Scientist: What surface does this 82-residue minibinder cover on its target, a bacterial nitrogen fixation protein?

The target sequence: MPERDMKSMCPSAQPEMTGSRVLGVVEGEAGARVRYLSKPLPVDGKVLNLVTPMRPTEVLRIAADCATTACTNFDGTHCTLVQRITRLLPPVVSTLPACHLRPTCRWWHQEKAEACMRCPQIVTTTVAPASVQREVAEPPHL

The starting binder: PPSLRGPLTKSEMIRFIIILILSPENLLKEEFVEDIKEVIRLMSPETKKDFKRRMKEFGGDDYYEFYKKFFKEKGLYDYFFQ

Here is the predicted structure of the unmutated complex.
């Protein structure tokens, strides 16, 4: 689509998902934080080659089209991942980060600043997650 | 990245290289330049070779030549491009 809807994008996606772009780079390992890029960068072969041999989501925060009904975190109306993020994780910044994705970001439009204050701590692929990070990652049980 | 002091693990070094390549405006910040120089100066020969390879493959010859010029201006050319 030439224009995206206000809830069309997921800020914690996989590189193969539709509309994928690099949102930022993961700095650090313990207490990792995402450094957001100032402009979107499409995920292409050069980006994927750049990060080898690491998995892309270990070092990149990737945004893509929200998969909605195809996503196990989507309950038919809301992203439950961002609900768990706002419920279970502490804020890690005190001001709203600069973010080029925000106008179309589902997490922003659903949970507003509470999501964005917690977003920089999210690493899509965590090698050895703590128990609270596992609880945040787990989709709801039916 | 603000914390550039002390030894970096292999994965931290790869992340550092990726940040430098994807976000080159961090190289232009005066408060970070000397820390970045020190990390680059202490890189192993194999890590320096990997850094140059990643720069060239990601951005092509024009991007690589930009970084060569930048490193020459910062006094780091002989460490990377001999």
């Amino acid at each position: 689509m030439p224009e995206r809807d206000m809830k069309s994008m997921c800020p914690s996606a996989q590189p193969e998902m539709t509309g994928s772009r690099v949102l930022g780079v993961v700095e650090g390992e313990a207490g990792a934080r995402v450094r957001y890029l100032s402009k979107p960068l499409p995920v292409d072969g050069k980006v994927l080659n750049l990060v080898t041999p690491m998995r892309p989501t270990e070092v990149l925060r990737i945004a893509a089209d929200c998969a909605t009904t195809a996503c196990t975190n989507f309950d038919g109306t809301h992203c439950t991942l961002v609900q768990r993020i706002t419920r279970l994780l502490p804020p890690v910044v005190s001001t709203l980060p600069a973010c080029h994705l925000r106008p179309t970001c589902r997490w922003w439009h659903q949970e507003k600043a509470e999501a964005c204050m917690r977003c920089p701590q999210i690493v899509t692929t965590t090698v050895a997650p703590a128990s609270v990070q596992r609880e945040v990652a787990e989709p709801p049980h039916l | 990245p603000p914390s550039l002091r002390g030894p970096l693990t292999k994965s931290e070094m790869i992340r550092f290289i990726i940040i430098l390549i994807l976000s080159p405006e961090n190289l232009l910040k005066e408060e970070f330049v000397e820390d970045i120089k020190e990390v680059i100066r202490l890189m192993s020969p194999e890590t320096k070779k990997d850094f140059k390879r990643r720069m060239k493959e990601f951005g092509g010859d024009d991007y690589y030549e930009f970084y060569k010029k930048f490193f020459k201006e910062k006094g780091l050319y002989d460490y990377f491009f001999q």

Colleague: It covers hydrophobic side chains from the target's strands and helices, bordered by polar and charged residues. Every structure here, and every verdict on binding, is computed rather than measured.

Scientist: In the first trial, binder Leu replaces Ile19, which lies in the first helix against target Val25 and Glu27. Would I regret ordering Ile19→Leu?

Colleague: No, predicted binding improves. Leucine keeps target Val25 and reaches Arg35, perhaps because branching farther from the backbone fits better here. This becomes the parent sequence.

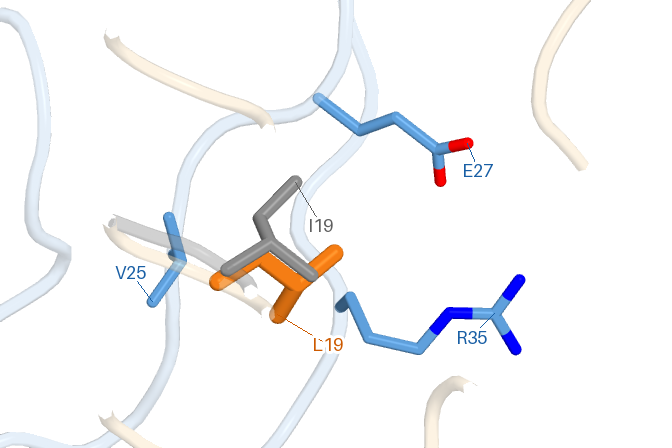
Ile19→Leu beside target Val25, Glu27 and Arg35, with the old side chain gray, the new one orange and target residues blue. In every panel, a dashed line is a polar contact in that particular model; the text follows the consensus of the predictions, so the two can differ.

Scientist: Tell me whether Leu19→Ile/Phe32→Val/Glu57→Ser/Phe58→Leu affects binding. Binder Phe32 has no steady contact. In the fourth helix, Glu57 hydrogen-bonds to target Asn49, and Phe58 rests on target Lys46, Val47 and Leu50.

Colleague: It seems to: predicted binding weakens. Binder Ile19 trades target Arg35 for Glu27, while Ser57 and Leu58 only graze the target. Reversing the earlier gain and shrinking the aromatic residue could both contribute.

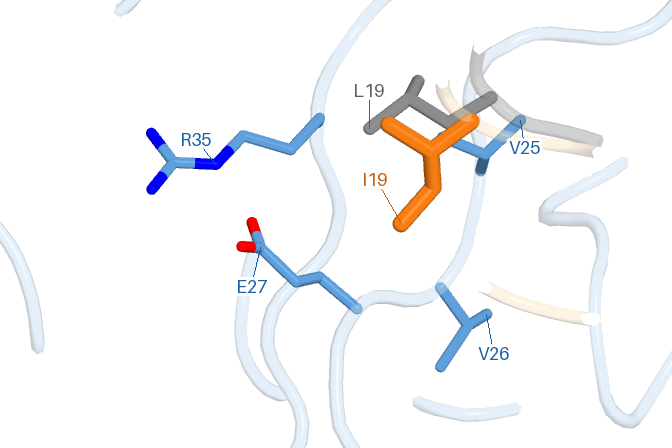
Leu19→Ile with target Val25, Val26, Glu27 and Arg35.

Scientist: How does Glu12→Lys/Arg15→Met/Leu19→Asp/Phe58→Leu compare with the parent sequence? Binder Glu12 touches target Gly28 and Glu29, while Arg15 meets target Val26 and hydrogen-bonds to the backbone of Gly28 and Glu58.

Colleague: It is predicted to bind far more weakly, with no reliable placement. Methionine cannot make arginine's hydrogen bonds, and aspartate puts charge against target Val25, though neither is tested alone.

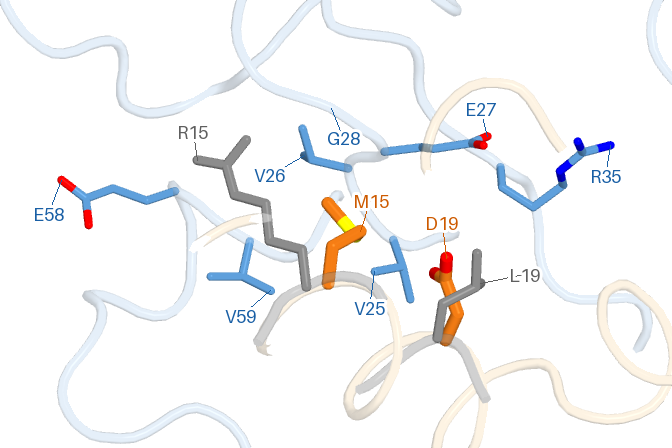
Arg15→Met and Leu19→Asp laid onto the earlier pose, near target Val25, Gly28, Arg35 and Glu58.

Scientist: What is the expected outcome of Leu22→Val/Ser23→Asp/Arg54→Ile/Phe58→Leu? Binder Leu22 contacts target Val25, Leu41 and Leu50, Ser23 skims target Leu37, and Arg54 bonds to the target backbone at Leu50 and Thr52.

Colleague: Probably much diminished binding, and the model cannot settle on a complex. Smaller side chains at 22 and 58 may leave gaps, and isoleucine cannot replace arginine's hydrogen bonds.

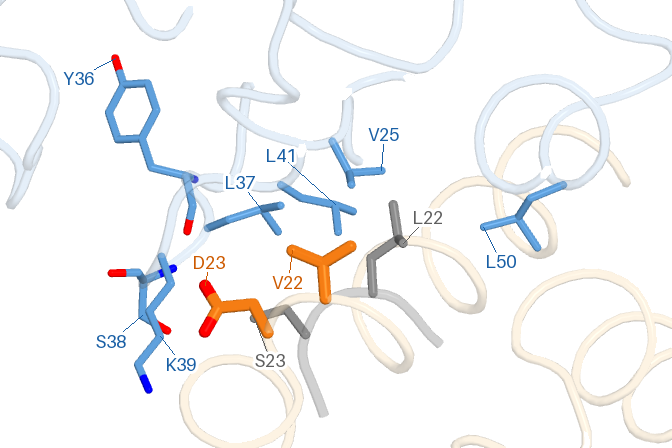
Leu22→Val and Ser23→Asp laid onto the earlier pose, near target Val25, Leu37, Ser38 and Leu50.

Scientist: I only have budget for improvements. Does Phe58→Trp qualify, changing just the ring against target Lys46, Val47 and Leu50?

Colleague: It doesn't; predicted binding falls sharply and the pose becomes uncertain. The larger ring may not fit a space that suits phenylalanine.

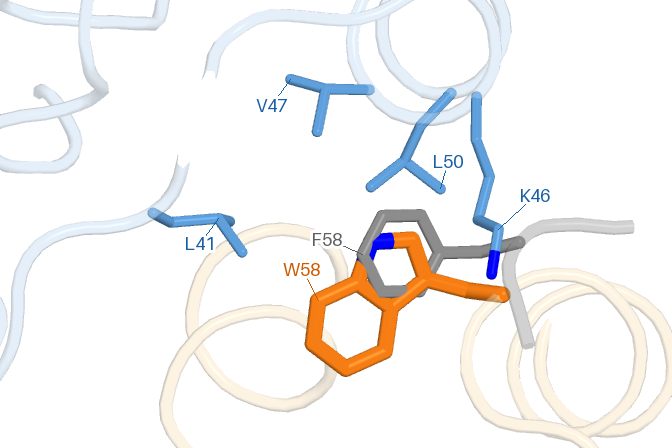
Phe58→Trp with target Leu41, Lys46, Val47 and Leu50.

Scientist: What does Glu57→Arg do to affinity, given the glutamate's hydrogen bond to target Asn49?

Colleague: Nothing meaningful in the prediction. Arginine bonds to that residue's backbone instead. Tolerating a charge reversal suggests an exposed, permissive position. The parent sequence keeps glutamate.

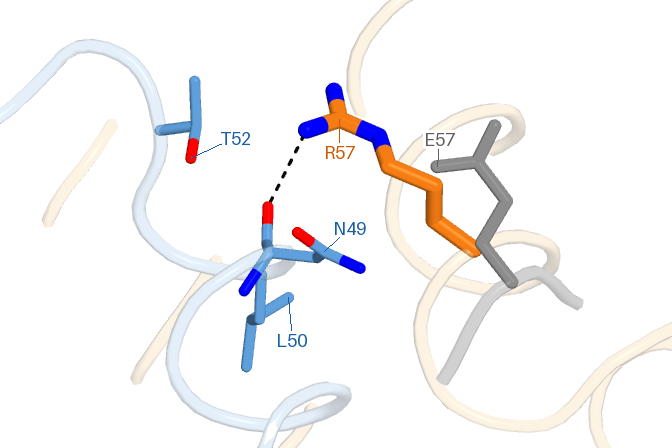
Glu57→Arg with target Asn49, Leu50 and Thr52.

Scientist: Would I regret Pro1→Gln/Ile14→Tyr/Arg54→Trp/Phe58→Trp? Binder Pro1 brushes target Glu27 and Arg35, Ile14 lies on target Met54, and the other two flank target Leu50.

Colleague: Probably; predicted binding gets far worse, without a convincing pose. Trp58 does that alone, so we learn little about the other mutations.

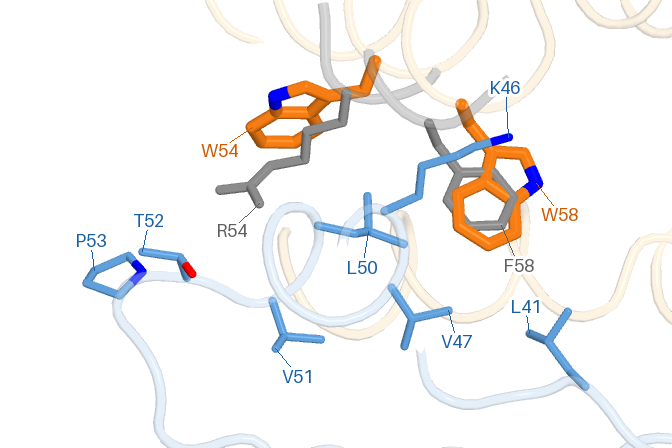
Phe58→Trp and Arg54→Trp near target Lys46, Val47, Leu50 and Thr52.

Scientist: Tell me whether Pro1→Met/Ile14→Glu/Arg15→Trp/Phe58→Ala matters. It alters the binder's tip and its contacts with target Met54, the Gly28 backbone and Leu50.

Colleague: It seems to: modelled binding weakens greatly, and no dependable complex emerges. Charge beside target Met54, lost arginine bonds and a missing ring are all plausible causes.

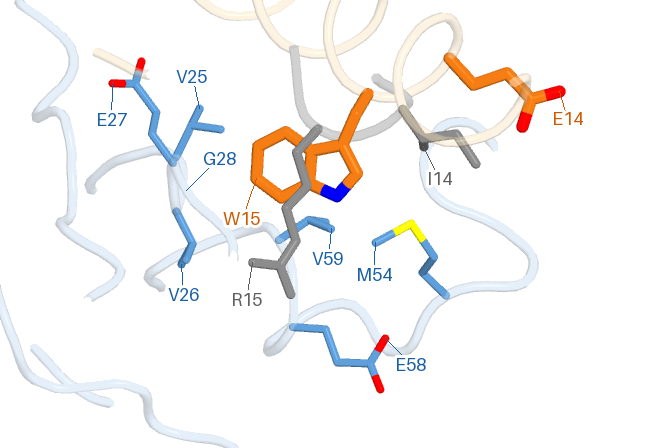
Arg15→Trp and Ile14→Glu near target Val26, Gly28, Met54 and Glu58.

Scientist: Describe how Ile14→Leu/Leu22→Lys/Phe32→Trp/Glu57→Arg compares. Binder Leu22 sits among hydrophobic target residues, Ile14 meets target Met54, Glu57 meets target Asn49, and Phe32 has no lasting contact.

Colleague: It is expected to bind far more weakly, and its position is unresolved. Arg57 is harmless alone. Burying a lysine charge is my main suspect, but the other two mutations could contribute.

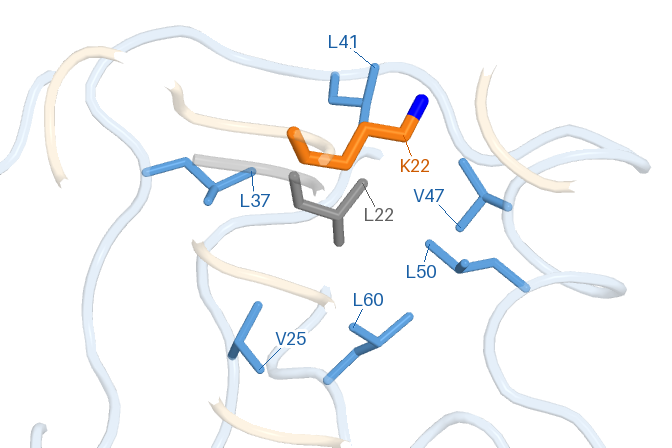
Leu22→Lys laid onto the earlier pose, among target Val25, Leu41, Val47 and Leu50.

Scientist: What should I expect from Ile40→Leu, in the binder's third helix, with no steady target contact?

Colleague: Probably improved binding. Leucine stays off the target too, although binder Ser3 gains a hydrogen bond to target Glu27. The contacts don't really explain the gain; better packing within the binder is one possibility. Leu40 joins the parent sequence.

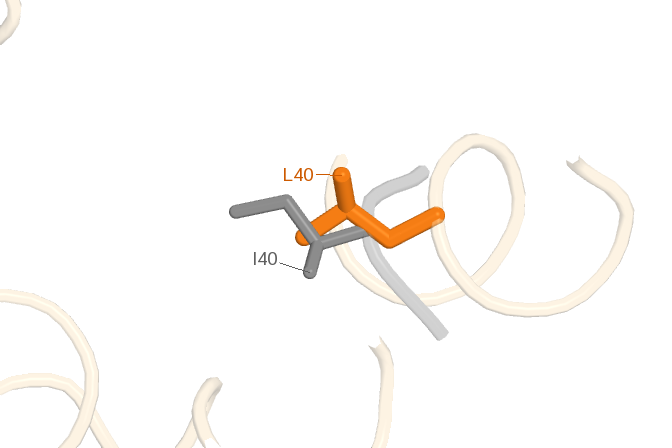
Ile40→Leu, with no target residue close enough to draw.

Scientist: Does Leu4→Tyr/Ile18→Val/Ser23→Asp/Glu31→Val earn a place in my budget? Binder Ile18 contacts target Leu50, Val51 and Val59. Leu4 grazes target Glu27, Ser23 grazes target Tyr36 and Leu37, and Glu31 has no steady partner.

Colleague: It qualifies; predicted binding goes up, and all four are carried forward. Binder Tyr4 hydrogen-bonds to target Glu27, Val18 adds target Val25, and Val31 makes only glancing contact. Binder Asp23 leans on target Leu37 and bonds to both the side chain and backbone of Ser38. Those polar links may help, but no mutation can be credited alone. Asp23 also appears in an earlier losing variant, so a group's result can mislead about its members.

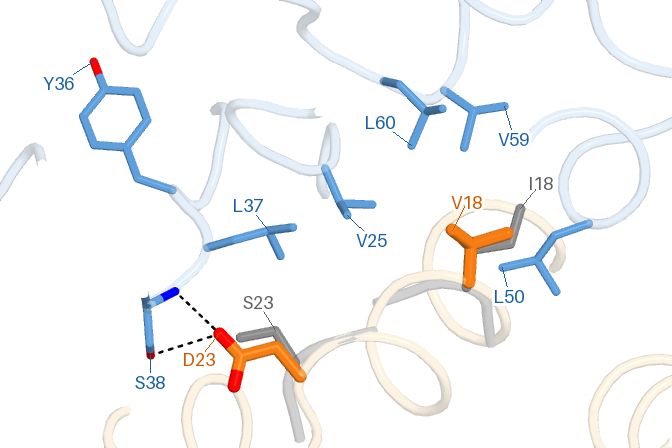
Ile18→Val and Ser23→Asp near target Val25, Leu37, Ser38, Leu50 and Val59.

Scientist: What does Arg15→Val do to affinity? The arginine now touches target Val26 and Val59 and bonds to the backbone of Gly28 and Glu58.

Colleague: Lowers it, in the prediction. Valine reaches only target Glu27, and binder Pro2 and Glu12 lose target Gly28. Arginine's length and hydrogen-bond donors probably tie those target segments to the binder.

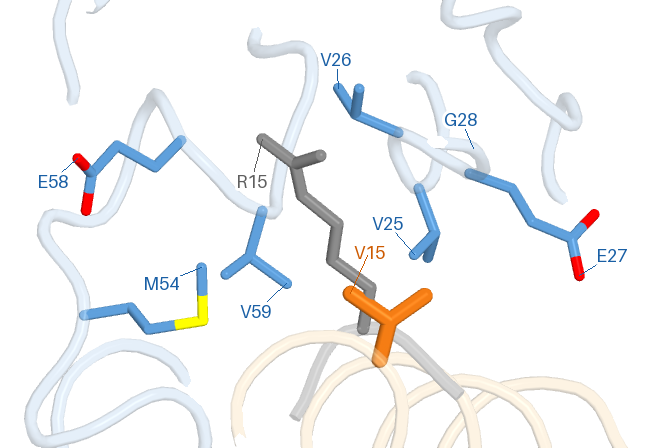
Arg15→Val with target Val26, Glu27, Gly28, Glu58 and Val59.

Scientist: Would I regret Glu30→Met? That glutamate, in the binder's second helix, forms a salt bridge with target Arg35.

Colleague: Probably; computed binding gets far worse, leaving no trustworthy pose. Methionine has similar length but no charge, which suggests the ion pair matters.

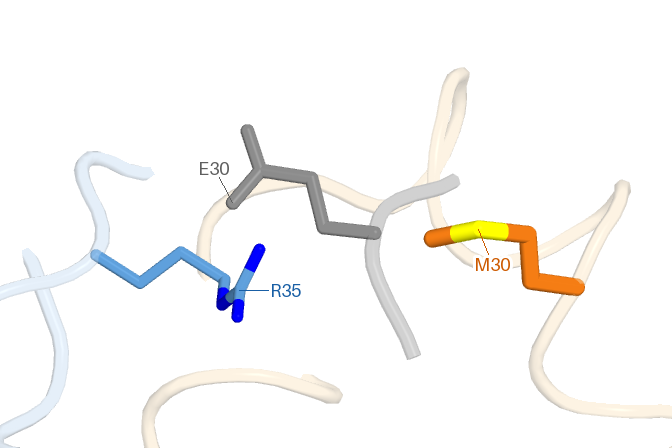
Glu30→Met laid onto the earlier pose, beside target Arg35.

Scientist: Tell me whether Ile14→Phe affects binding, where the isoleucine touches target Met54.

Colleague: It doesn't appear to in the prediction. The ring adds target Val51 and Val59, but binder Ser11 loses target Met54 and Arg15 loses target Val59. Gains and losses may cancel, and Ile14 stays.

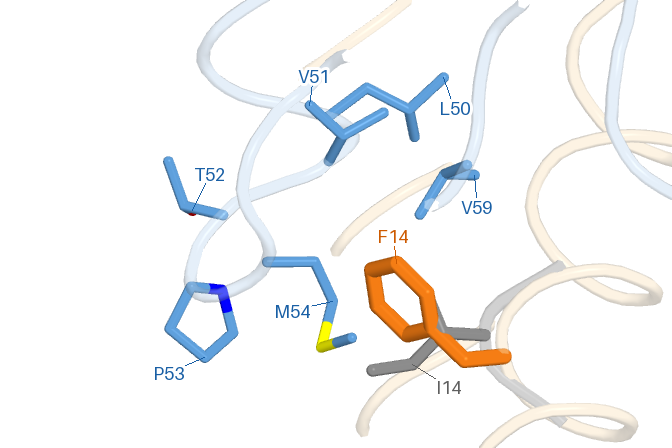
Ile14→Phe with target Val51, Met54 and Val59.

Scientist: How does Pro2→Arg/Glu12→Arg/Arg15→Leu/Val31→Trp compare with the parent sequence? Binder Pro2 lies against target Glu27, Gly28 and Arg33, and Glu12 is near the like-charged target Glu29. Arg15 holds the target backbone, and Val31 skims target Glu27 and Arg35.

Colleague: It is predicted to bind far more weakly. Binder Arg12 touches target Glu29 without a salt bridge, Arg2 makes little contact, and Leu15 offers only packing. Binder Trp31 bonds to target Glu27, but Tyr4 loses its bond there. Removing a charge repulsion apparently cannot offset the losses.

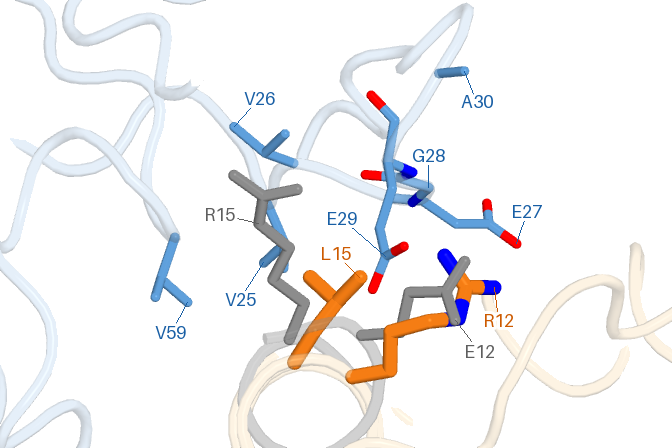
Arg15→Leu and Glu12→Arg near target Val25, Val26, Glu27 and Glu29.

Scientist: What is the expected outcome of Glu57→Asn, at the hydrogen bond to target Asn49?

Colleague: Probably unchanged binding, so it isn't adopted. Asparagine drops that bond and just brushes target Lys46, suggesting the bond contributes little.

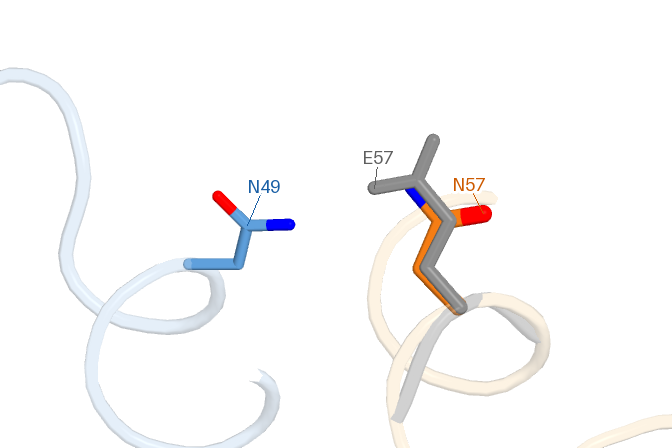
Glu57→Asn beside target Asn49.

Scientist: Is Pro2→Ile/Arg15→Trp/Leu27→Ile/Val31→Gln worth my budget? Binder Pro2 and Arg15 both meet target Gly28, while Leu27 and Val31 lightly touch target Glu27 and Arg35.

Colleague: It isn't; predicted binding drops steeply. Binder Trp15 lies against target Glu27 and Gly28 without the backbone bonds, Ile2 hardly engages, and Ile27 and Gln31 lose contact. This fits a need for Arg15, though Pro2 may matter too.

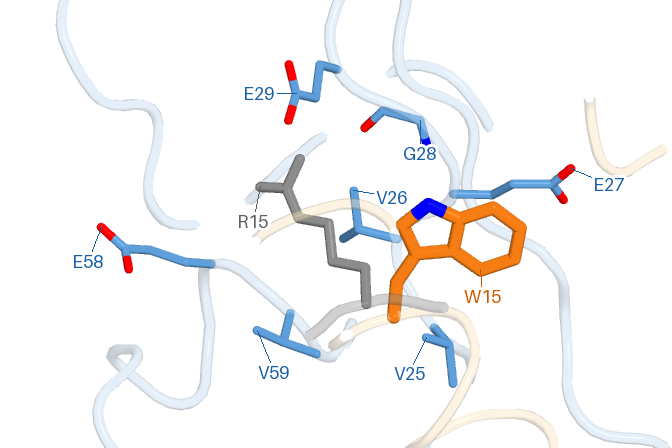
Arg15→Trp near target Val26, Glu27, Gly28 and Glu58.

Scientist: What does Lys69→Arg do to affinity? It sits in the binder's fifth helix, without steady target contact.

Colleague: Predicted affinity holds steady. Arginine keeps the charge and also stays clear of the target. The parent sequence retains lysine.

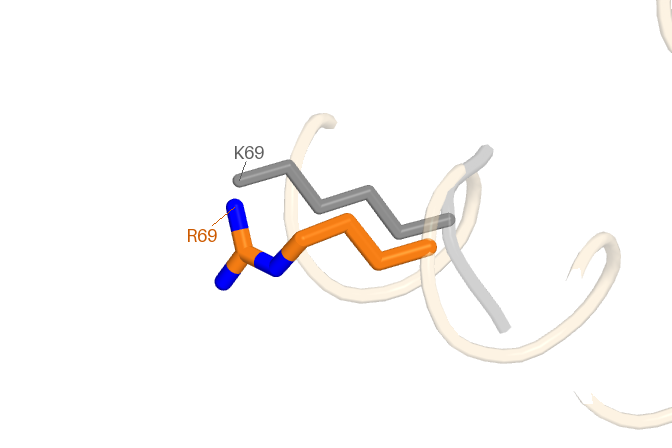
Lys69→Arg, with no target residue near enough to show.

Scientist: Would I regret Glu30→Asp, at the salt bridge with target Arg35?

Colleague: Not really; predicted binding is unchanged, and Glu30 stays. Aspartate preserves the bridge, and the backbone of binder Asn26 gains a bond to target Arg35. Taken with the methionine result, charge seems more important than length.

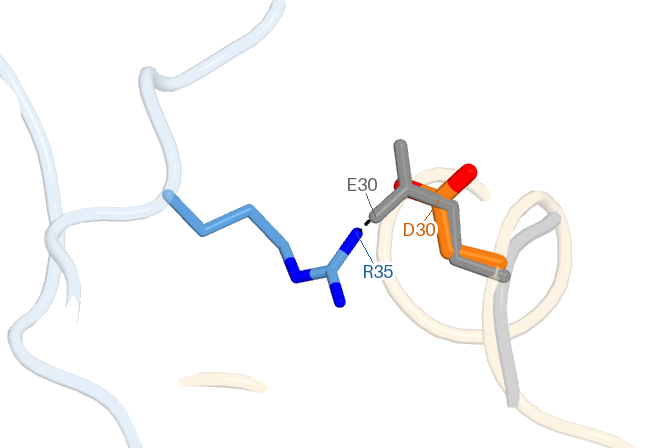
Glu30→Asp beside target Arg35.

Scientist: Which design comes out best overall?

Colleague: The one carrying Leu4→Tyr/Ile18→Val/Ile19→Leu/Ser23→Asp/Glu31→Val/Ile40→Leu. It is predicted to bind far better than the start, with a confidently modelled interface.

Its sequence: PPSYRGPLTKSEMIRFIVLLILDPENLLKEVFVEDIKEVLRLMSPETKKDFKRRMKEFGGDDYYEFYKKFFKEKGLYDYFFQ

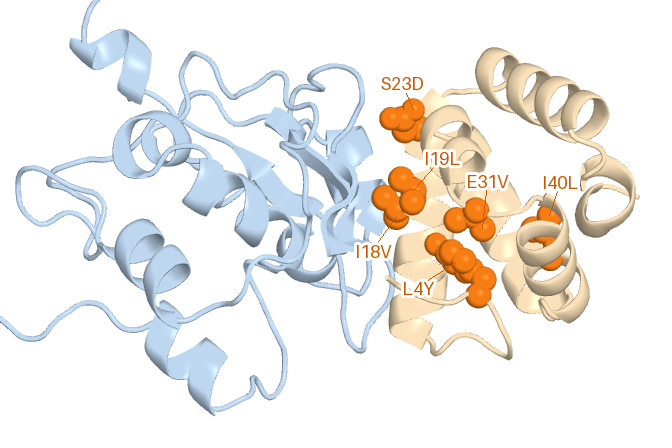
The whole final complex, with the target pale blue, the binder pale orange and side chains that differ from the start as orange spheres.

Scientist: So what does this target want from a binder?

Colleague: The predictions favor a fitted hydrophobic center: binder Val18, Leu19, Ile21 and Leu22 over the patch around target Val25 and Leu50, Ile14 or Phe14 at target Met54, and Phe58 against target Val47 and Leu50.

Around it, they favor binder Arg15 reaching the target backbone and an acidic residue at binder position 30 facing target Arg35. Binder Tyr4, Asp23 and Arg54 add hydrogen bonds, though none is tested alone. Binder positions 57 and 69 tolerate the substitutions tried.

They argue against tryptophan at 58, hydrophobic replacements for Arg15 and removing the charge at 30. Less certainly, since the evidence comes from combined mutations, they also discourage shrinking Phe58 or placing charges at binder positions 14, 19 and 22.